Client: This site offers an exposed strand edge, hydrophobic side chains and charges of both signs. How does a binder satisfy that mixture? The target is a KTSC domain-containing protein from Sphingobium, and the binder is a nanobody, numbered sequentially along its chain.

Target sequence: MIERVTFDDEAHTLCISFRQTGKYLYYDVPAIIFDELCKAVSVGTFFNEQIRGRFACRRDPERRHFGPTD

Starting nanobody: EVQLVESGGGLVQPGGSLRLSCAASGFSFSNYDAIGWVRRAPGKGEELVARLELSSGTTSYADSVKGRFTISADISKNTAYLQMNSLRVEDTAVYYCAKETVSRGGTRTLEIYWGQGTLVTVSS

Co-folded model of the target and the binder:
């Protein structure tokens, strides 16, 4: 479940905070993608179909440690 | 602090009806919010069930529930509802209320607040 999405219009950087898995940064994201996400009927579906795997992405360094309990 | 509390879940027979409620605490619903119901069935991912944009009154429904479910809100009571009619076994899930809001600043932000969920079980 997505809890927060922030978009920096100057850097074209999208930051997505997931309830259980932490923060991910997406680079070189057009502003229209954020605008469409805000209007989407399902934010989760839009992410999986239009964002996931389509932009260069990094995990938040402080939250990248995954264990069996993650 | 924003809290959403779902209620109205329970056990019901196929063909029955339930009304879910989602009460807001710590804030008032505003015309800038959208309210949604999302469900998770056992072993499945999340599915949007219904979404209501408060500014326009626009509603959206999953195809699987169209004609059977109705989302509404009573702003004076700070409460959103999901009326569920003609229930089927496949509607069995935990139902979460969600509030979406867009905030402004130097960085544009979409925030989604989630309730704890209410269980709906449809079984003979």
């Amino acid at each position: 479940m997505i809890e927060r999405v922030t978009f920096d219009d100057e850097a074209h950087t999208l930051c997505i905070s997931f309830r259980q898995t932490g923060k991910y940064l997406y680079y070189d994201v057009p502003a229209i993608i954020f605008d469409e996400l805000c209007k989407a009927v399902s934010v989760g579906t839009f992410f999986n179909e239009q964002i996931r795997g389509r932009f260069a992405c990094r995990r938040d360094p402080e939250r990248r440690h995954f264990g069996p309990t993650d | 602090e924003v809290q959403l509390v779902e209620s109205g879940g329970g056990l019901v027979q196929p063909g029955g009806s339930l009304r879910l409620s989602c009460a807001a605490s710590g804030f008032s619903f505003s015309n800038y919010d959208a309210i949604g119901w999302v469900r998770r069935a056992p072993g499945k991912g999340e599915e949007l069930v219904a979404r209501l944009e408060l500014s326009s009154g626009t509603t959206s429904y999953a195809d699987s529930v169209k004609g059977r479910f109705t989302i509404s809100a009573d702003i004076s009571k700070n409460t959103a509802y999901l009326q569920m009619n003609s229930l089927r076994v496949e509607d069995t899930a935990v139902y979460y209320c969600a509030k979406e809001t867009v905030s402004r600043g130097g960085t544009r932000t979409l925030e989604i607040y989630w309730g704890q969920g209410t269980l709906v079980t449809v079984s003979s």

Consultant: The structures and effects discussed here are all computed, not measured. The binder's CDR3 loop lies along the strand, with Arg108, Leu110 and Ile112 making backbone hydrogen bonds to target Phe7, Val5 and Glu3, respectively. Framework and CDR2 residues cover target Met1, Val41 and Ser42. This nanobody is our first working design, and each mutant is built on and compared with the working design of the moment.

Client: Is the Arg108Leu + Ile112Phe mutant predicted to bind worse than the working design?

Consultant: Yes, far worse. Binder Arg108 forms salt bridges with target Asp9 and Asp35, while Ile112 nestles against target Ile2, Glu3 and Val43. The mutant has no reliable placement, so lost charge and crowding by the ring are only possible causes.

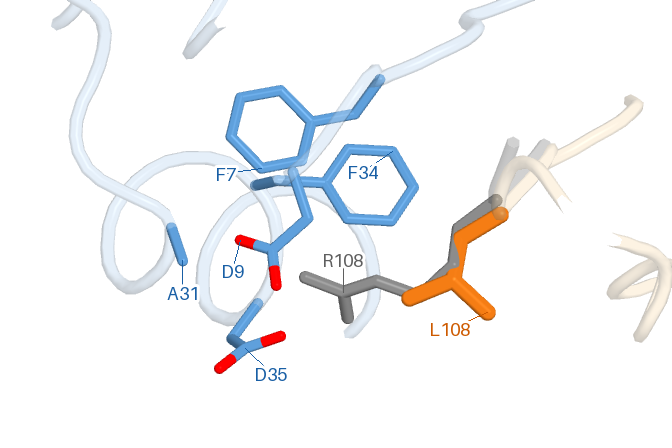
Arg108Leu near target Phe7, Asp9, Phe34 and Asp35, with the old side chain gray, the new one orange and target residues blue. Each close-up shows one of several predicted models, with close polar atoms joined by dashes; the text follows the consensus of the predictions, so the two can differ.

Client: After Val102Ile, is the binder expected to attach better?

Consultant: No, about as before. Either side chain at this CDR3 position rests on target Cys38, although binder Leu110 loses its own contact with that cysteine. The extra carbon brings no evident benefit, so valine stays.

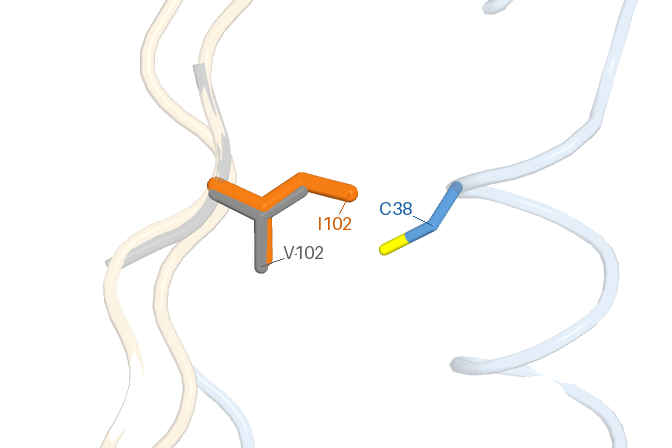
Val102Ile beside target Cys38.

Client: Would Arg108Tyr + Thr109Phe bind better or worse?

Consultant: Worse, by prediction. Binder Tyr108 keeps the backbone bond to target Phe7 and the contact with Phe34, but cannot form the salt bridges. Binder Phe109 touches target Thr6 as well as Arg4, while neighbouring contacts, including binder Thr107 on Thr6, disappear. Either swap could be responsible.

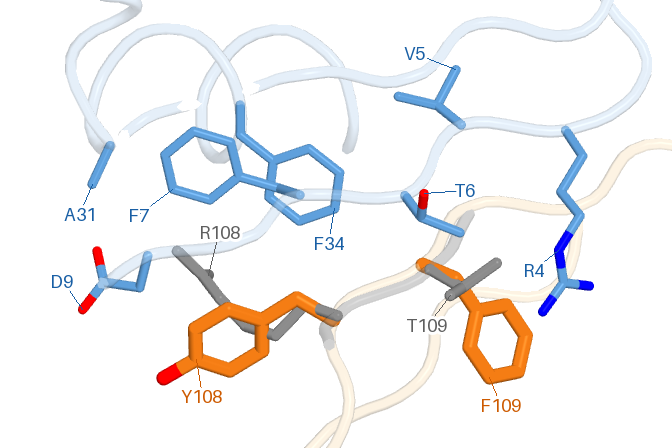
Arg108Tyr + Thr109Phe with target Arg4, Thr6, Phe7, Asp9 and Phe34.

Client: Imagine the working design with only Val102Ile + Glu111Arg changed. How would its affinity compare?

Consultant: The predicted affinity is comparable. Binder Ile102 still meets target Cys38. In CDR3, Arg111 gives up glutamate's salt bridge to target Arg4 and puts a like charge beside it, yet still lies against it. That suggests the bridge contributes little overall. Neither swap is adopted here.

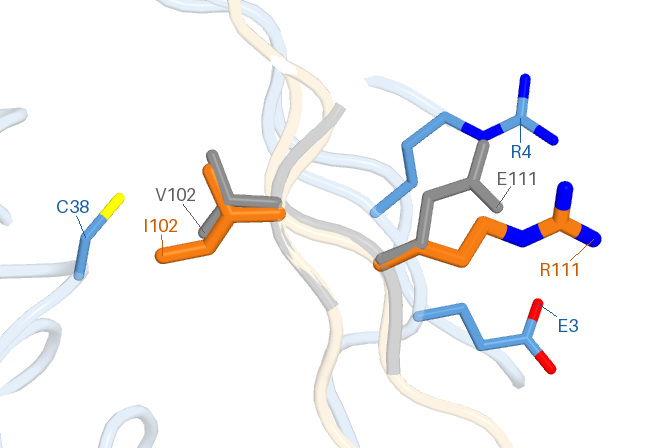
Val102Ile + Glu111Arg with target Glu3, Arg4 and Cys38.

Client: Is Leu54Pro modelled as a worse binder?

Consultant: No, the two are comparable. Neither residue at this CDR2 position makes lasting contact with the target. Elsewhere, binder Leu110 gains target Leu37 and binder Ser60 loses target Val41, with no apparent net effect. Leucine stays.

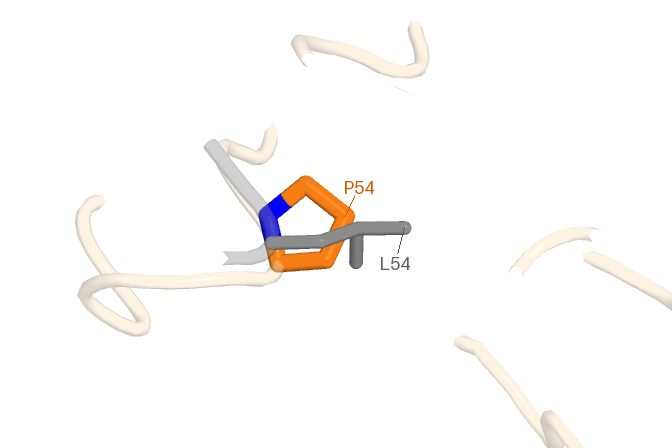
Leu54Pro, with no target residue close enough to draw.

Client: With Arg108Tyr alone, does the binder attach better?

Consultant: No, it is predicted to attach less well. Tyrosine preserves the backbone bond to target Phe7 and the packing against Phe34, but forfeits the salt bridges to Asp9 and Asp35. A bulky neutral ring seems a poor match for this acidic corner.

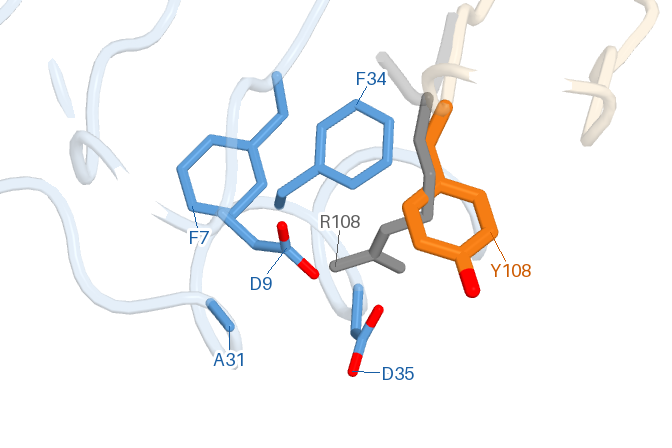
Arg108Tyr among target Phe7, Asp9, Phe34 and Asp35.

Client: Would Arg108Phe bind better or worse?

Consultant: Its computed binding is worse. Like tyrosine, it holds target Phe7 and Phe34 and loses the salt bridges. Both rings fall short, so tyrosine's hydroxyl is unlikely to be the problem.

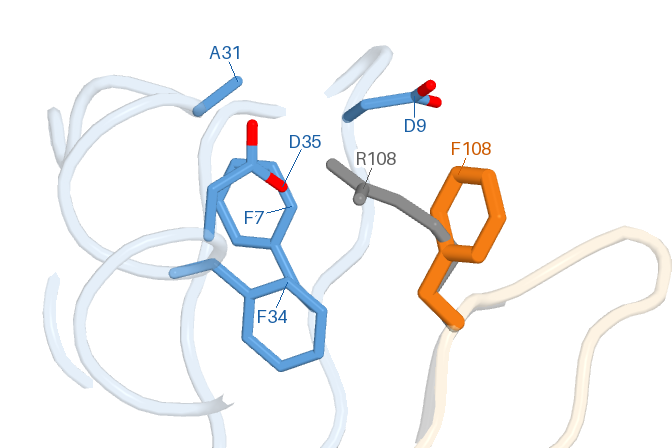
Arg108Phe among target Phe7, Asp9, Phe34 and Asp35.

Client: Suppose the swaps are Arg108Lys + Glu111Arg. What happens to affinity?

Consultant: It is predicted to rise, and this becomes the working design. Binder Lys108 loses the bridge to target Asp35 but keeps the one to Asp9, and now lies against Asp9 as well as Phe34. Binder Arg111 rests on target Arg4 without the former salt bridge, and Leu110 picks up target Leu37. The loop may sit more comfortably, but the gain belongs to the pair.

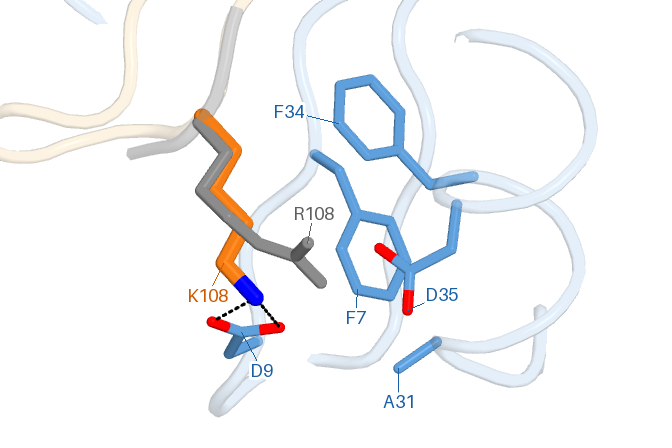
Arg108Lys with target Phe7, Asp9, Phe34 and Asp35.

Client: Is Leu110Glu + Arg111Leu worse at binding than that design?

Consultant: Yes, far worse in the prediction, with no dependable bound arrangement. Binder Leu110 normally sits among target Phe34, Leu37, Cys38 and Val43, where burying a carboxylate would probably be costly. Replacing binder Arg111 beside target Arg4 may contribute too.

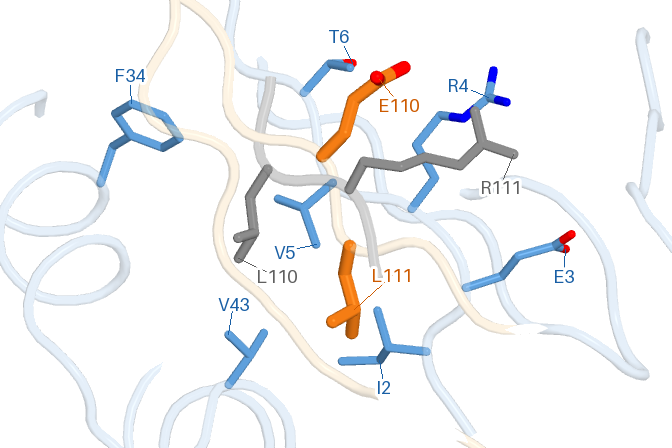
Leu110Glu + Arg111Leu with target Glu3, Arg4, Val5, Phe34 and Val43.

Client: After Ser28Thr + Lys108Arg, is attachment expected to improve?

Consultant: No, it is expected to weaken. Binder Arg108 recovers the bridge to target Asp35, while Thr109 loses its contact with target Thr6. Position 28, in CDR1, has no stable target contact either way, so I suspect the arginine, though it isn't isolated. An additional salt bridge does not guarantee a gain.

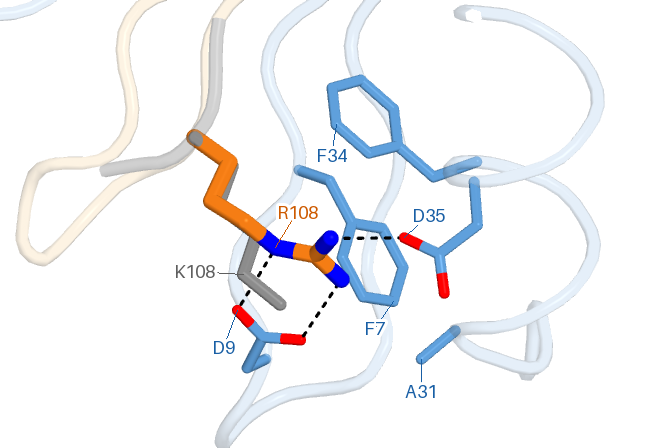
Lys108Arg with target Phe7, Asp9, Phe34 and Asp35.

Client: Would Ser103Tyr bind better or worse?

Consultant: Better, as modelled, and it joins the working design. Neither serine nor tyrosine at this CDR3 position steadily touches the target, so direct contacts don't explain it. Binder Arg111 does gain a hydrogen bond to the backbone of target Glu3, which may reflect a change in how the loop sits.

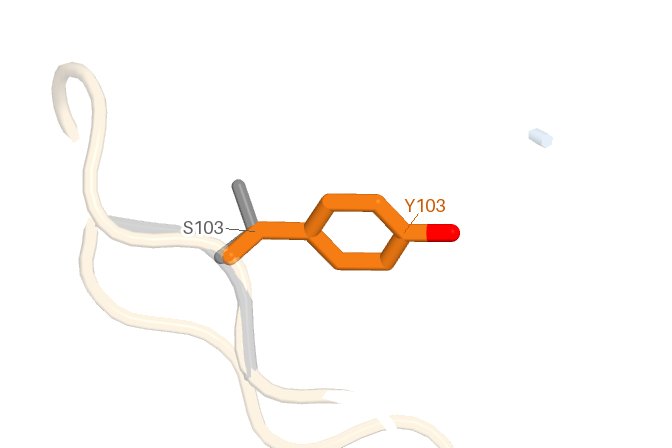
Ser103Tyr, with no target residue near enough to show.

Client: Picture a version differing only by Thr109Arg. How does its affinity compare?

Consultant: The computed affinity is much lower. Binder Thr109 lies against target Arg4 and Thr6, and arginine keeps only Thr6. A long positive side chain may be awkward on this side of Arg4, whereas threonine's short, branched shape suits a strand. New contacts elsewhere, such as binder Arg40 on target Met1, don't compensate.

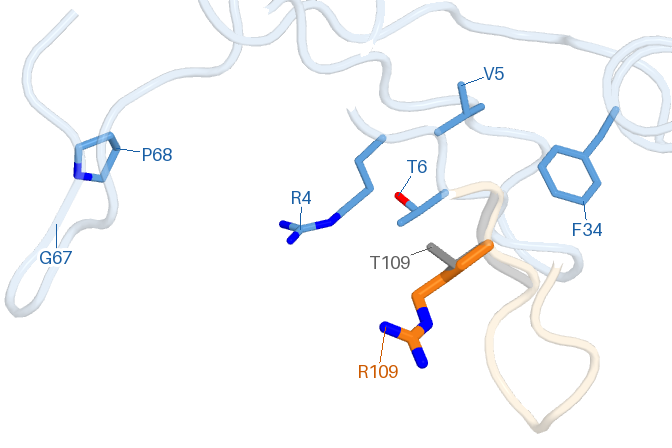
Thr109Arg near target Arg4, Val5, Thr6 and Phe34.

Client: Is Glu100Trp predicted to be the worse binder?

Consultant: Yes, worse. In CDR3, Glu100 only grazes target Val43, and tryptophan does no more. Its large ring apparently adds bulk without finding useful packing, though the contacts don't show what causes the loss.

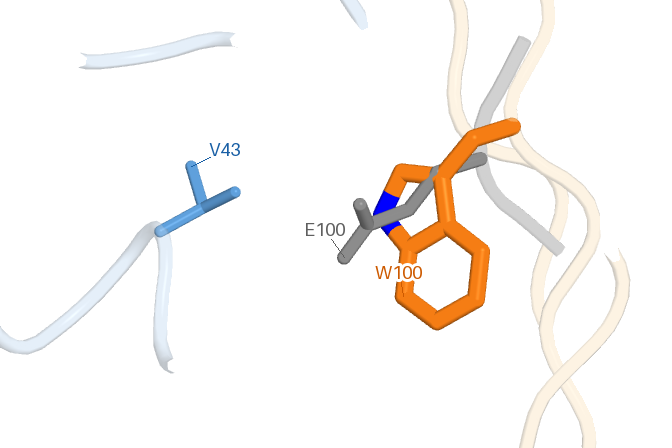
Glu100Trp beside target Val43.

Client: Does Arg111Trp make the binder attach better?

Consultant: No, it is modelled to attach far less well. Tryptophan still leans on target Arg4 and removes the like-charge pairing, but the hydrogen bond to target Glu3's backbone is gone. That bond, or arginine's flexibility, may matter more than the repulsion.

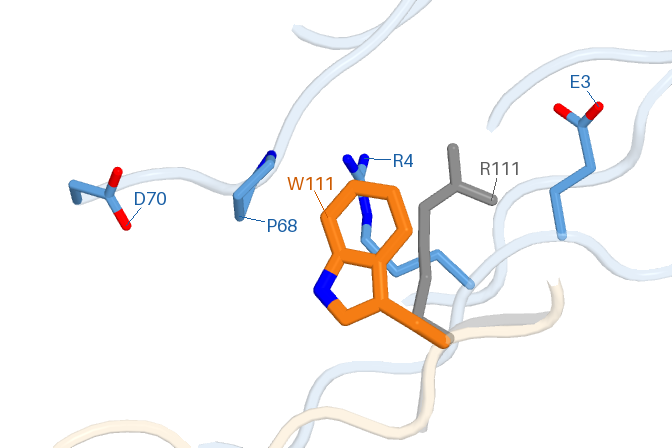
Arg111Trp with target Glu3, Arg4, Pro68 and Asp70.

Client: Would Glu100Tyr bind better or worse?

Consultant: Better, by prediction, so it is carried forward. Tyrosine settles against target Val43, which glutamate merely brushes. Binder Arg51 also gains a hydrogen bond to the backbone of target Ala40, while Thr109 lets go of target Arg4. Since tryptophan misses this packing, the fit of the ring seems to count for more than aromatic character.

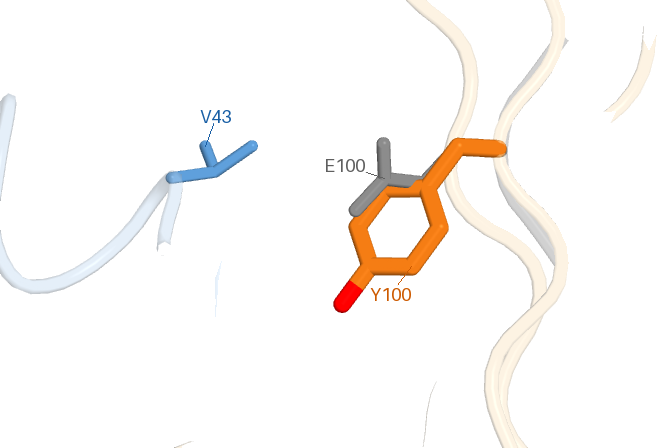
Glu100Tyr beside target Val43.

Client: Imagine adding Thr109Trp + Ile112Arg. Where would affinity stand?

Consultant: Far lower, as computed, and no trustworthy complex emerges. In the working design, Thr109 touches target Thr6, and Ile112 fits against target Ile2, Glu3 and Val43. A charge in that largely hydrophobic spot is a plausible cause, as is tryptophan's bulk along the strand.

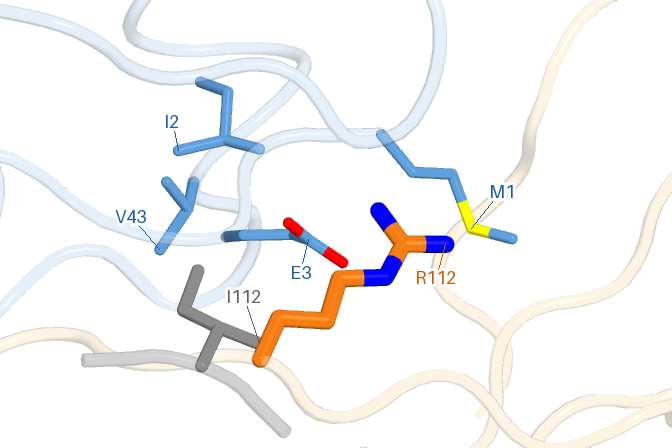
Ile112Arg laid onto the earlier design's pose, with target Met1, Ile2, Glu3 and Val43.

Client: Is Thr107Ile worse at binding?

Consultant: No, the predictions are comparable. Both branched side chains at this CDR3 position touch target Thr6, suggesting that the binder's hydroxyl is dispensable here. The working design keeps threonine.

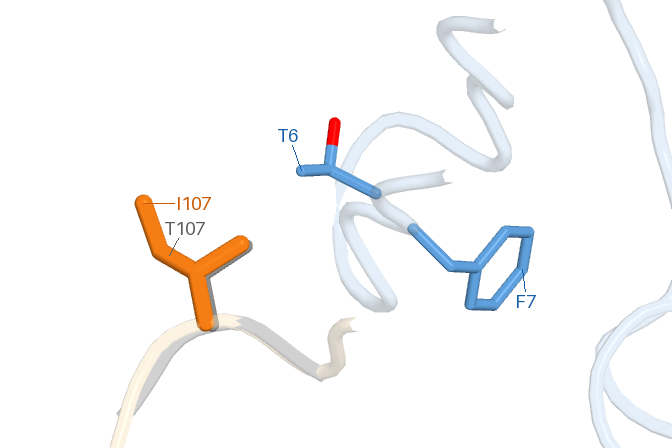
Thr107Ile next to target Thr6 and Phe7.

Client: After Arg104Tyr + Lys108Pro, does the binder attach better?

Consultant: No, predicted attachment is about as before, and neither swap is kept. CDR3 loses the salt bridges from Arg104 to target Asp35 and from Lys108 to target Asp9. Proline retains target Phe34 and the backbone bond to Phe7, presumably through its carbonyl. Its rigidity might offset the lost attraction in a way that aromatic rings cannot.

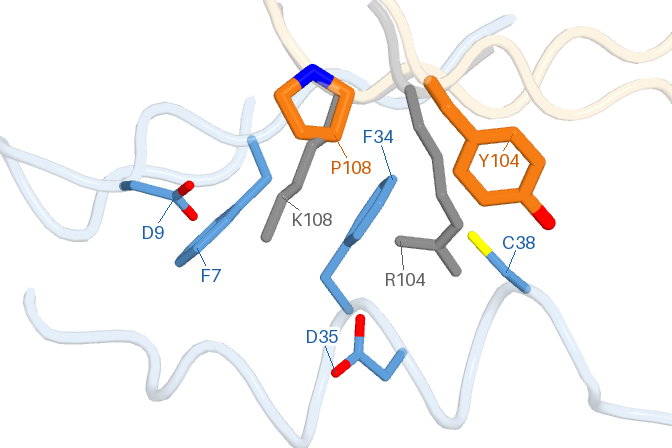
Arg104Tyr + Lys108Pro with target Phe7, Asp9, Phe34, Asp35 and Cys38.

Client: Would Arg104Leu + Ile112Leu bind better or worse?

Consultant: Far worse, as modelled. Binder Leu104 loses the bridge to target Asp35, while Leu112 keeps isoleucine's contacts with target Ile2, Glu3 and Val43. The previous mutant tolerates losing that bridge, so the contacts don't explain so large a drop. Altered branching at 112 is a suspect, but an unproven one.

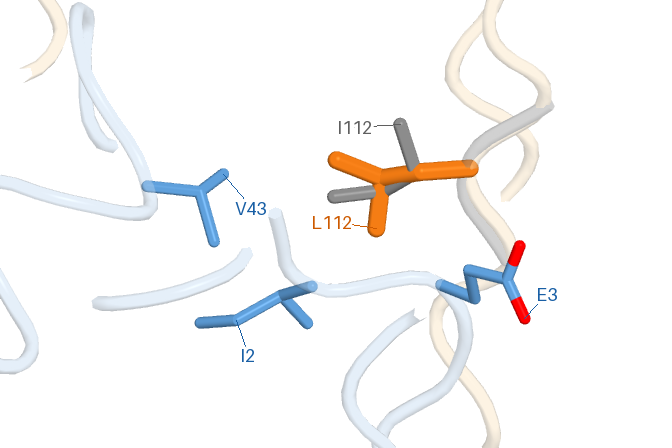
Ile112Leu with target Ile2, Glu3 and Val43.

Client: Which design comes out best overall?

Consultant: The one carrying Glu100Tyr + Ser103Tyr + Arg108Lys + Glu111Arg. It is predicted to bind far better than the starting nanobody, with a confidently modelled interface.

Final sequence: EVQLVESGGGLVQPGGSLRLSCAASGFSFSNYDAIGWVRRAPGKGEELVARLELSSGTTSYADSVKGRFTISADISKNTAYLQMNSLRVEDTAVYYCAKYTVYRGGTKTLRIYWGQGTLVTVSS

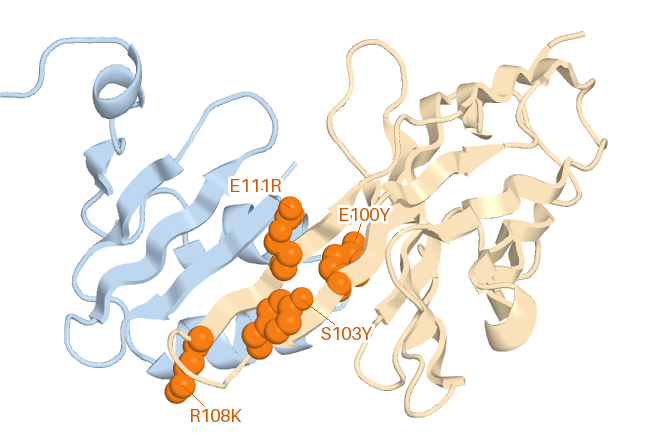
The whole final complex, with the target pale blue, the binder pale orange and side chains that differ from the start as orange spheres.

Client: So what does this target want from a binder?

Consultant: The predictions favor a CDR3 whose backbone pairs with target Phe7, Val5 and Glu3 through binder positions 108, 110 and 112. They favor well-fitted hydrophobic side chains around target Val43, namely binder Leu110, Ile112 and Tyr100. Along the loop, they prefer lysine at 108 beside target Asp9, compact threonine at 109, arginine at 111 reaching target Glu3's backbone, and tyrosine at 103, apparently for an indirect effect. Binder positions 102 and 107 accept isoleucine without gain.

They disfavor aromatic rings at binder position 108, tryptophan at 100 or 111, and arginine at 109. They also argue against charging 110 or replacing Ile112, although that evidence comes only from paired swaps.